User: The target is a DUF3293 domain-containing protein from Nitrosomonas.

Target sequence: MVLSVITSNLIASYRRTHYRVGAGCNSIFLCIDQYSESLAKFLAASKQSCAAIVSAYNPYSQLASNEENLEAHEQLRNLLQHRPYPIIESLNIDPTGQWPPEESLFVPGLDLNTGRSIGQQFNQNAIAWIDNEAIPRLILLR

Starting nanobody: EVQLVESGGGVVQPGGSLRLSCVASRIIVSSNIMAWYRQTPGNQRDWLATIDYDDITYYADSVKGRFTVSRDNAKNTVYLQMNSLRPEDTALYYCRDWRGSYWGQGTLVTVSS

Co-folded model of the target and the binder:
């Protein structure tokens, strides 16, 4: 058994993150371990039983430059479009202000194993994954 | 095309206050996540504050408690109230639609004795 290398302070940061999926009046607000009626309605309407939020920003929670983060985000977007997944832009916000906001992608239909693989490819410590209960779960990748 | 016009900058002494305004055209402030940034020469822009839908607000640690973001949807305007200003707050201040690539020209704030 391998203990996680992710500190409890980082895990707490991930758990408090606010996710804003999409834009305008149709946007969906998500928090880890909290049911979302808007998400449940979205999954039902799109006939999807799962989803993930994946990011390429700040690999391993080490602050990168704005330019490095934007390029990584474009690489993630291109990867998903070429496998063709539907994607929706999302924003990860630390409500304490300790971390600047991070762009991310909400990916309806992305299964857990594929979500883990993509998060690991982009050197992420965690992803948010959603099953059919419309409750985002924190998935540690290390 | 989208335009964001910042104003309200100026010269103020340490401990003073300023209120910045950002008037938007061709986007609806209430339908977008709006944010404030600042920049010193030679550095990238630093995030300061965000106002989300439903007027939920977020602040960087460096300004929390001193700065307040708000908006007036009838005027399509976002504000940044800056109190207890310090010399390190001297910068060019920008507003932005968070997901767009639109930056205004900025408004200069100088905090000096």
């Amino acid at each position: 058994m391998v203990l996680s290398v992710i500190t409890s302070n980082l895990i707490a940061s991930y758990r408090r993150t606010h996710y804003r999926v999409g834009a305008g009046c149709n946007s969906i607000f998500l928090c880890i371990d909290q049911y979302s009626e808007s998400l449940a309605k979205f999954l039902a309407a799109s006939k999807q039983s799962c989803a993930a939020i994946v990011s390429a920003y700040n690999p391993y929670s080490q602050l990168a430059s704005n330019e490095e983060n934007l390029e990584a985000h474009e690489q993630l977007r291109n990867l998903l479009q070429h496998r063709p997944y539907p994607i929706i832009e999302s924003l990860n916000i630390d409500p304490t202000g300790q971390w600047p906001p991070e762009e991310s992608l909400f990916v309806p239909g992305l299964d857990l194993n594929t979500g883990r693989s993509i998060g690991q490819q982009f050197n992420q410590n965690a992803i948010a994954w959603i099953d059919n209960e419309a409750i985002p779960r924190l998935i540690l990748l290390r | 095309e989208v335009q964001l016009v910042e104003s309200g900058g100026g010269v103020v002494q340490p401990g003073g206050s300023l209120r910045l305004s950002c008037v938007a055209s061709r986007i609806i402030v209430s339908s977008n996540i709006m944010a404030w940034y600042r920049q010193t020469p030679g550095n990238q822009r630093d995030w300061l504050a965000t106002i989300d839908y439903d007027d939920i607000t977020y602040y960087a640690d460096s300004v929390k408690g001193r700065f307040t973001v708000s908006r007036d949807n009838a005027k399509n305007t976002v504000y940044l109230q800056m109190n207890s200003l310090r010399p390190e707050d001297t910068a060019l201040y920008y507003c932005r639609d968070w997901r767009g690539s639109y930056w205004g020209q900025g408004t200069l704030v100088t905090v000096s004795s």

Expert: Every structure and outcome here is a computed prediction, not a measurement.

User: Do I33V and D52K make this nanobody a weaker binder?

Expert: Yes, far weaker in the prediction, with no reliable pose. The binder's Ile33 originally rests against target Leu91, and its Asp52 forms a salt bridge with target Arg20. Lysine would probably repel that arginine, though the shorter valine may also cost packing.

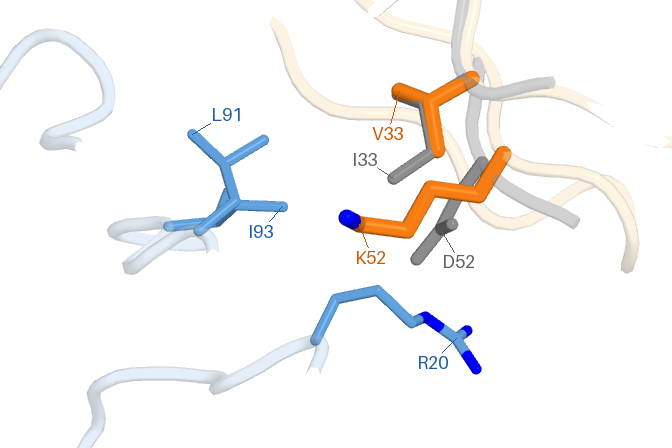
D52K and I33V laid onto the earlier pose, with old side chains gray, new ones orange, and target Arg20, Leu91 and Ile93 blue. Only one of the repeated predictions is pictured each time, with dashes for its possible hydrogen bonds; the text goes by what most predictions agree on, which may be fewer bonds.

User: If the Y53S, Y59I variant were built, would it beat the starting design?

Expert: Probably not; it is predicted to fall far short and cannot be placed confidently. Serine removes a ring that lies against target Arg20, Ala23, Gly24 and Ser27 and hydrogen-bonds to the Gly24 backbone. That likely matters more than losing binder Tyr59, which only grazes the target.

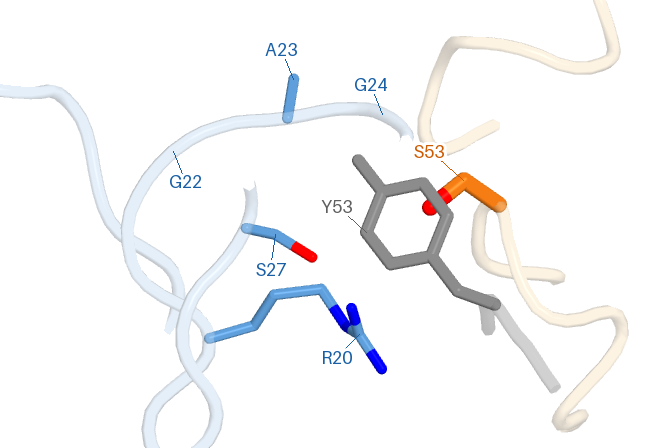
Y53S beside target Arg20, Ala23, Gly24 and Ser27.

User: Weaker or stronger: the binder with Y53W and W98V?

Expert: Stronger, as modelled, so both are kept. The pose shifts, and binder Trp53 lies against target Ala23, Glu89 and Leu91, perhaps a good fit for its broader ring. Binder Trp98 covers target Leu91 and Pro101, whereas valine merely brushes target Tyr57. Other contacts change too, so neither substitution earns sole credit.

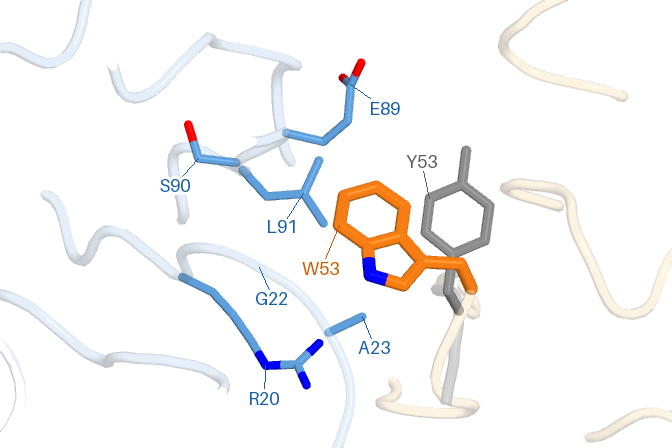
Y53W near target Ala23, Glu89 and Leu91, with the old binder laid onto the new pose.

User: Before I order V29I and S30R, do they hurt binding?

Expert: No, they are predicted to help, and both carry forward. Neither CDR1 position touches the target steadily before or after, so contacts do not explain the gain.

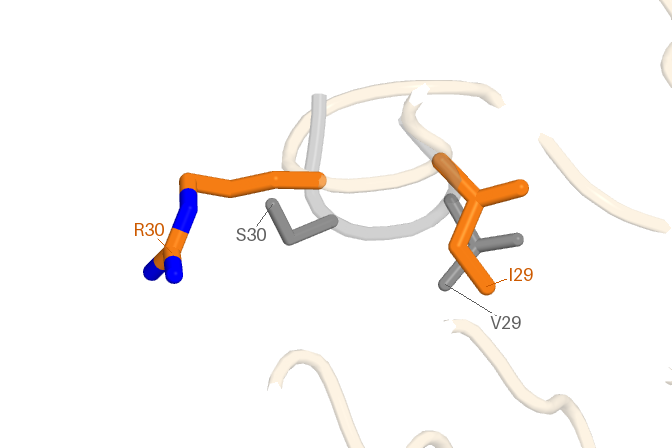
V29I and S30R, with no target residue close enough to draw.

User: Is the T50S, D54G variant stronger than the best design so far?

Expert: No, it is computed to be much weaker, without a dependable pose. Binder Thr50 sits against target Pro101, while binder Asp54 makes a salt bridge with target Arg20 and a hydrogen bond to the target's Gly24 backbone. Losing that carboxylate is a plausible cause, although serine also gives up a methyl group.

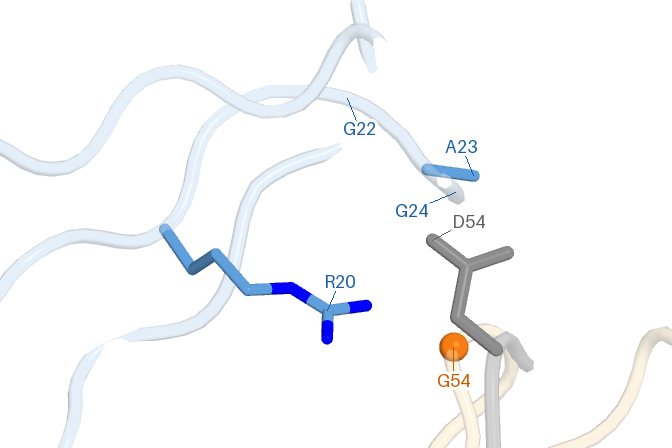
D54G beside target Arg20, Ala23 and Gly24.

User: Tell me whether W53Y and S101N affect binding.

Expert: They seem to: predicted binding weakens sharply, and the placement becomes uncertain. Binder Trp53 hydrogen-bonds to the target's Gly22 backbone and covers its Ala23, Glu89, Ser90 and Leu91, which tyrosine may not manage in this pose. Binder Ser101, hydrogen-bonded to target Glu67, also changes, so the cause is not isolated.

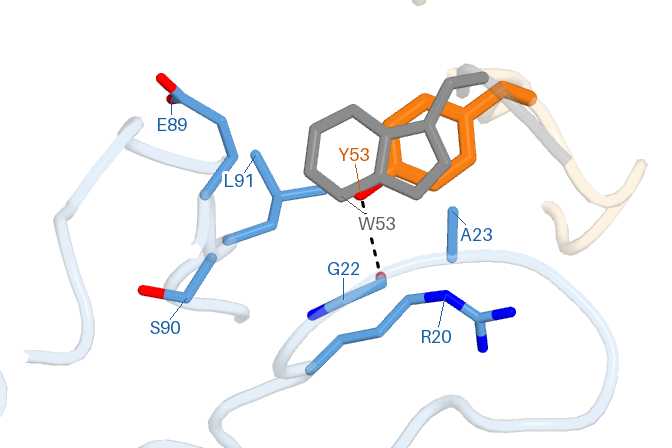
W53Y among target Gly22, Ala23, Glu89, Ser90 and Leu91.

User: Do N32K and G100S weaken the binder?

Expert: No, they are predicted to strengthen it, and both stay. Binder position 32 still has no steady contact, and position 100 still skims target Leu70. The benefit may be indirect: binder Trp103 gains packing against target Asn66 and a hydrogen bond to target Glu67, although binder Arg99 now nears the like-charged target Arg77.

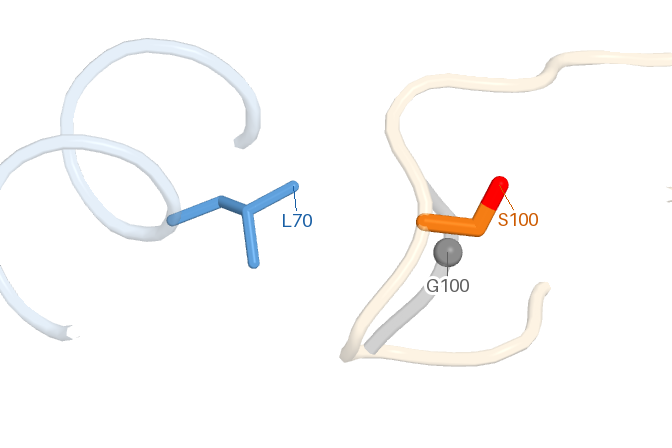
G100S beside target Leu70.

User: Would a variant with Y58W and R99L beat the best design so far?

Expert: Probably not; its modelled binding falls short. In a different pose, binder position 58 leaves target Ile93 and Pro101 for target Arg16 and His18. Binder position 99 trades salt bridges with target Glu89 and Glu103 for packing against target Leu91, Ile93 and Pro101, apparently a poor exchange.

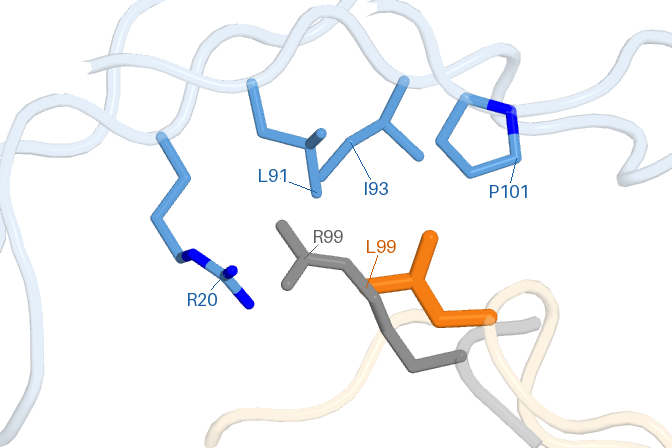
R99L near target Leu91, Ile93 and Pro101, with the old binder laid onto the new pose.

User: Weaker or stronger with T50V and Y58K?

Expert: Far weaker, by prediction, with no convincing pose. Binder Thr50 and Tyr58 both meet target Pro101, and the tyrosine also reaches target Ile93. Charged lysine probably suits this nonpolar patch poorly, but losing threonine's hydroxyl could contribute.

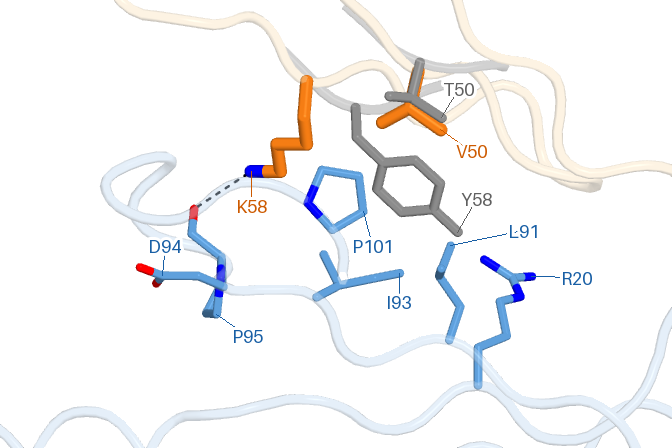
Y58K and T50V near target Ile93 and Pro101.

User: Before Y58I and S100T go on the order sheet, do they hurt?

Expert: No, they are predicted to be essentially neutral, and are not adopted. Binder Ile58 keeps tyrosine's contacts with target Ile93 and Pro101, suggesting that a ring is not essential. Binder Thr100, like serine, hardly reaches target Leu70.

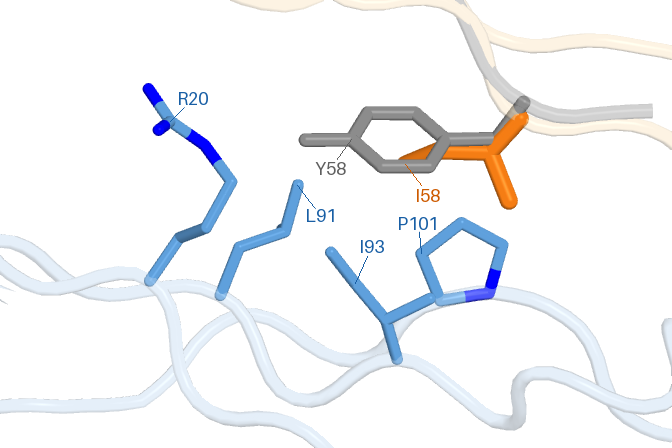
Y58I beside target Ile93 and Pro101.

User: Is the D52N, Y58F variant stronger than the best design so far?

Expert: No, it is expected to be much weaker, and no trustworthy pose emerges. Asparagine resembles binder Asp52 in shape but lacks the charge that pairs with target Arg20. Phenylalanine drops the hydroxyl from the ring facing target Ile93 and Pro101. Either could be responsible.

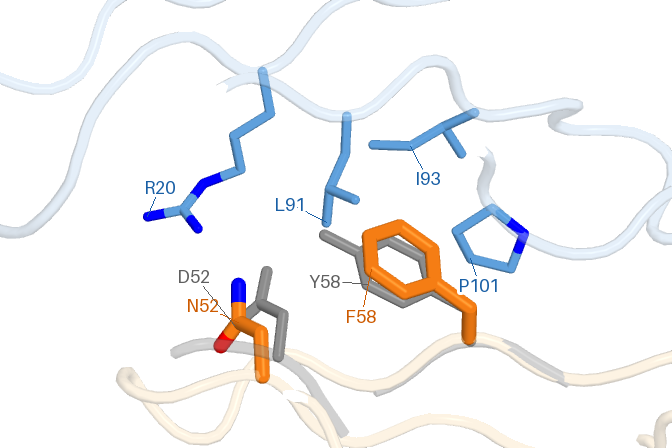
Y58F and D52N laid onto the earlier pose, near target Arg20, Leu91, Ile93 and Pro101.

User: Tell me whether Y58F with S100K affects binding.

Expert: It seems to: computed binding drops steeply. Yet binder Phe58 retains contact with target Ile93 and Pro101, and binder Lys100 just grazes target Leu70, as serine does. Binder Trp103 loses its packing against target Asn66, but the contacts hardly explain so large a fall.

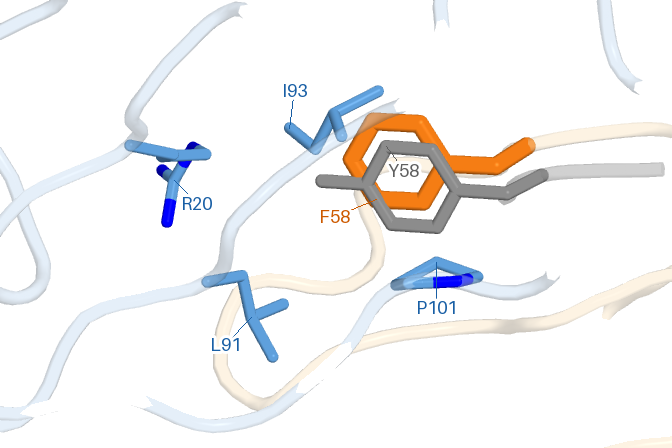
Y58F beside target Ile93 and Pro101.

User: Do V98F and S101N make it a weaker binder?

Expert: No, a stronger one in the prediction, and both carry forward. Marginal contacts become real packing: binder Phe98 against target Glu103, and binder Asn101 against target Glu67. The larger side chains may fill spare room. Since S101N is tolerated here, W53Y looks the likelier cause of their earlier joint loss.

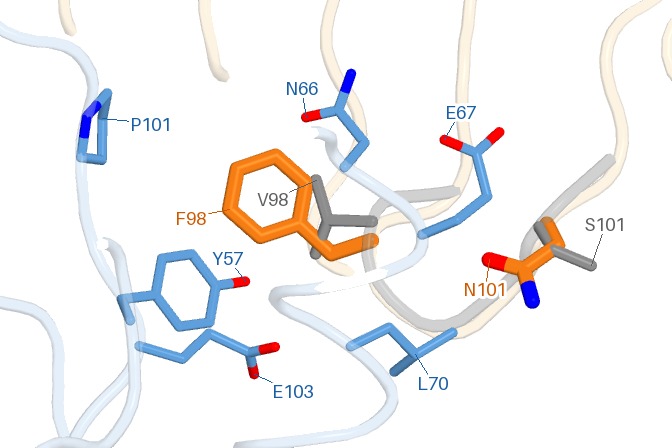
V98F and S101N near target Tyr57, Glu67, Leu70 and Glu103.

User: Assuming the F98L, R99Y variant were built, would it beat that design?

Expert: Probably not; it is predicted to trail far behind. Binder Leu98 still meets target Glu103, but binder Tyr99 replaces salt bridges to target Glu89 and Glu103 with a hydrogen bond and packing at the latter. The lost charge probably matters, and the smaller leucine may too.

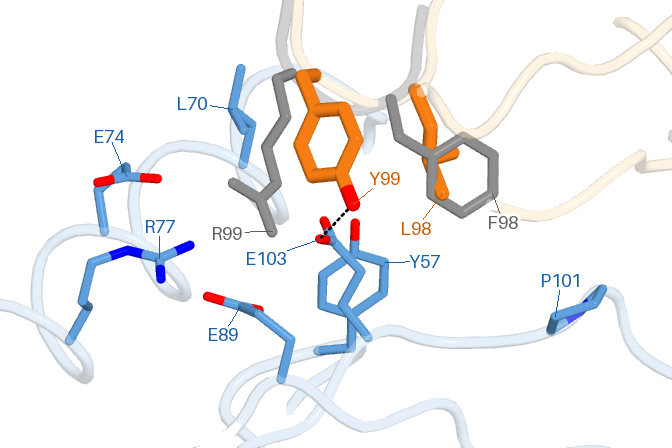
R99Y and F98L near target Arg77, Glu89 and Glu103.

User: Weaker or stronger: D52M with Y59Q?

Expert: Weaker, as modelled. Binder Met52 lies against target Arg20 and Leu91, but that packing seems not to replace aspartate's salt bridge. Binder position 59 only brushes target Gly97 either way.

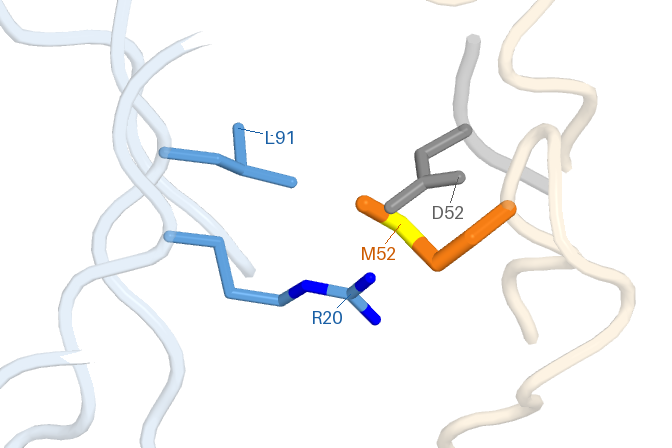
D52M beside target Arg20 and Leu91.

User: Before I order S31G and R99S, do they hurt binding?

Expert: Yes, predicted binding suffers. Binder position 31 has no steady contact in either form. Binder Ser99 hydrogen-bonds to target Glu103 but loses arginine's salt bridges, again suggesting that this acidic patch prefers a positive partner.

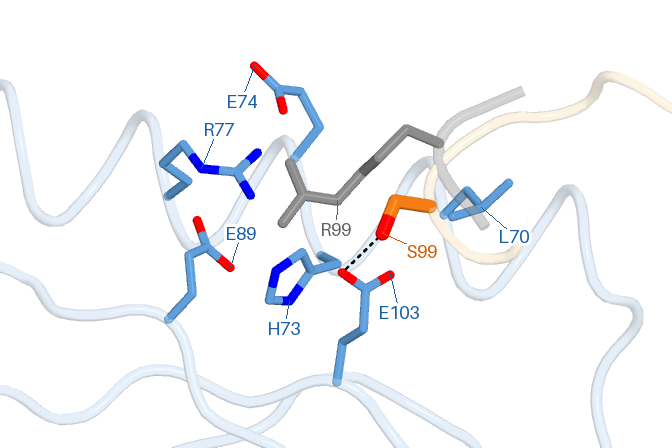
R99S near target Arg77, Glu89 and Glu103.

User: Which design comes out best?

Expert: The one carrying V29I, S30R, N32K, Y53W, W98F, G100S and S101N. It is predicted to bind far better than the start, with a confidently modelled interface.

Final sequence: EVQLVESGGGVVQPGGSLRLSCVASRIIIRSKIMAWYRQTPGNQRDWLATIDWDDITYYADSVKGRFTVSRDNAKNTVYLQMNSLRPEDTALYYCRDFRSNYWGQGTLVTVSS

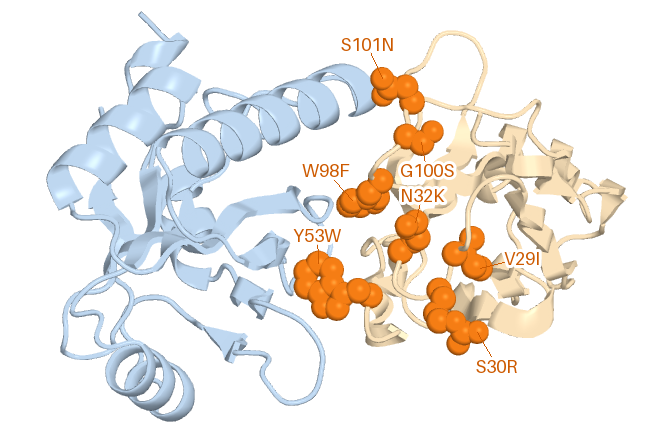
The final complex, target pale blue and binder pale orange, with side chains that differ from the start as orange spheres.

User: What does this target want from a binder?

Expert: The predictions favor matched charges: binder Asp52 and Asp54 at target Arg20, and binder Arg99 at target Glu89 and Glu103. They also favor broad packing, with binder Trp53 over target Ala23 and Leu91, and binder Phe98 and Asn101 against target Glu103 and Glu67. Binder position 58, facing target Ile93, accepts tyrosine or isoleucine, while variants with phenylalanine, tryptophan or lysine fare worse. Binder Ile33 adds contact with target Leu91, and binder Trp47 and Thr50 with target Pro101.

The predictions argue against removing or reversing the binder's charges at 52, 54 and 99, or shrinking its residue 53. Because every trial pairs substitutions, these single-position preferences remain inferences.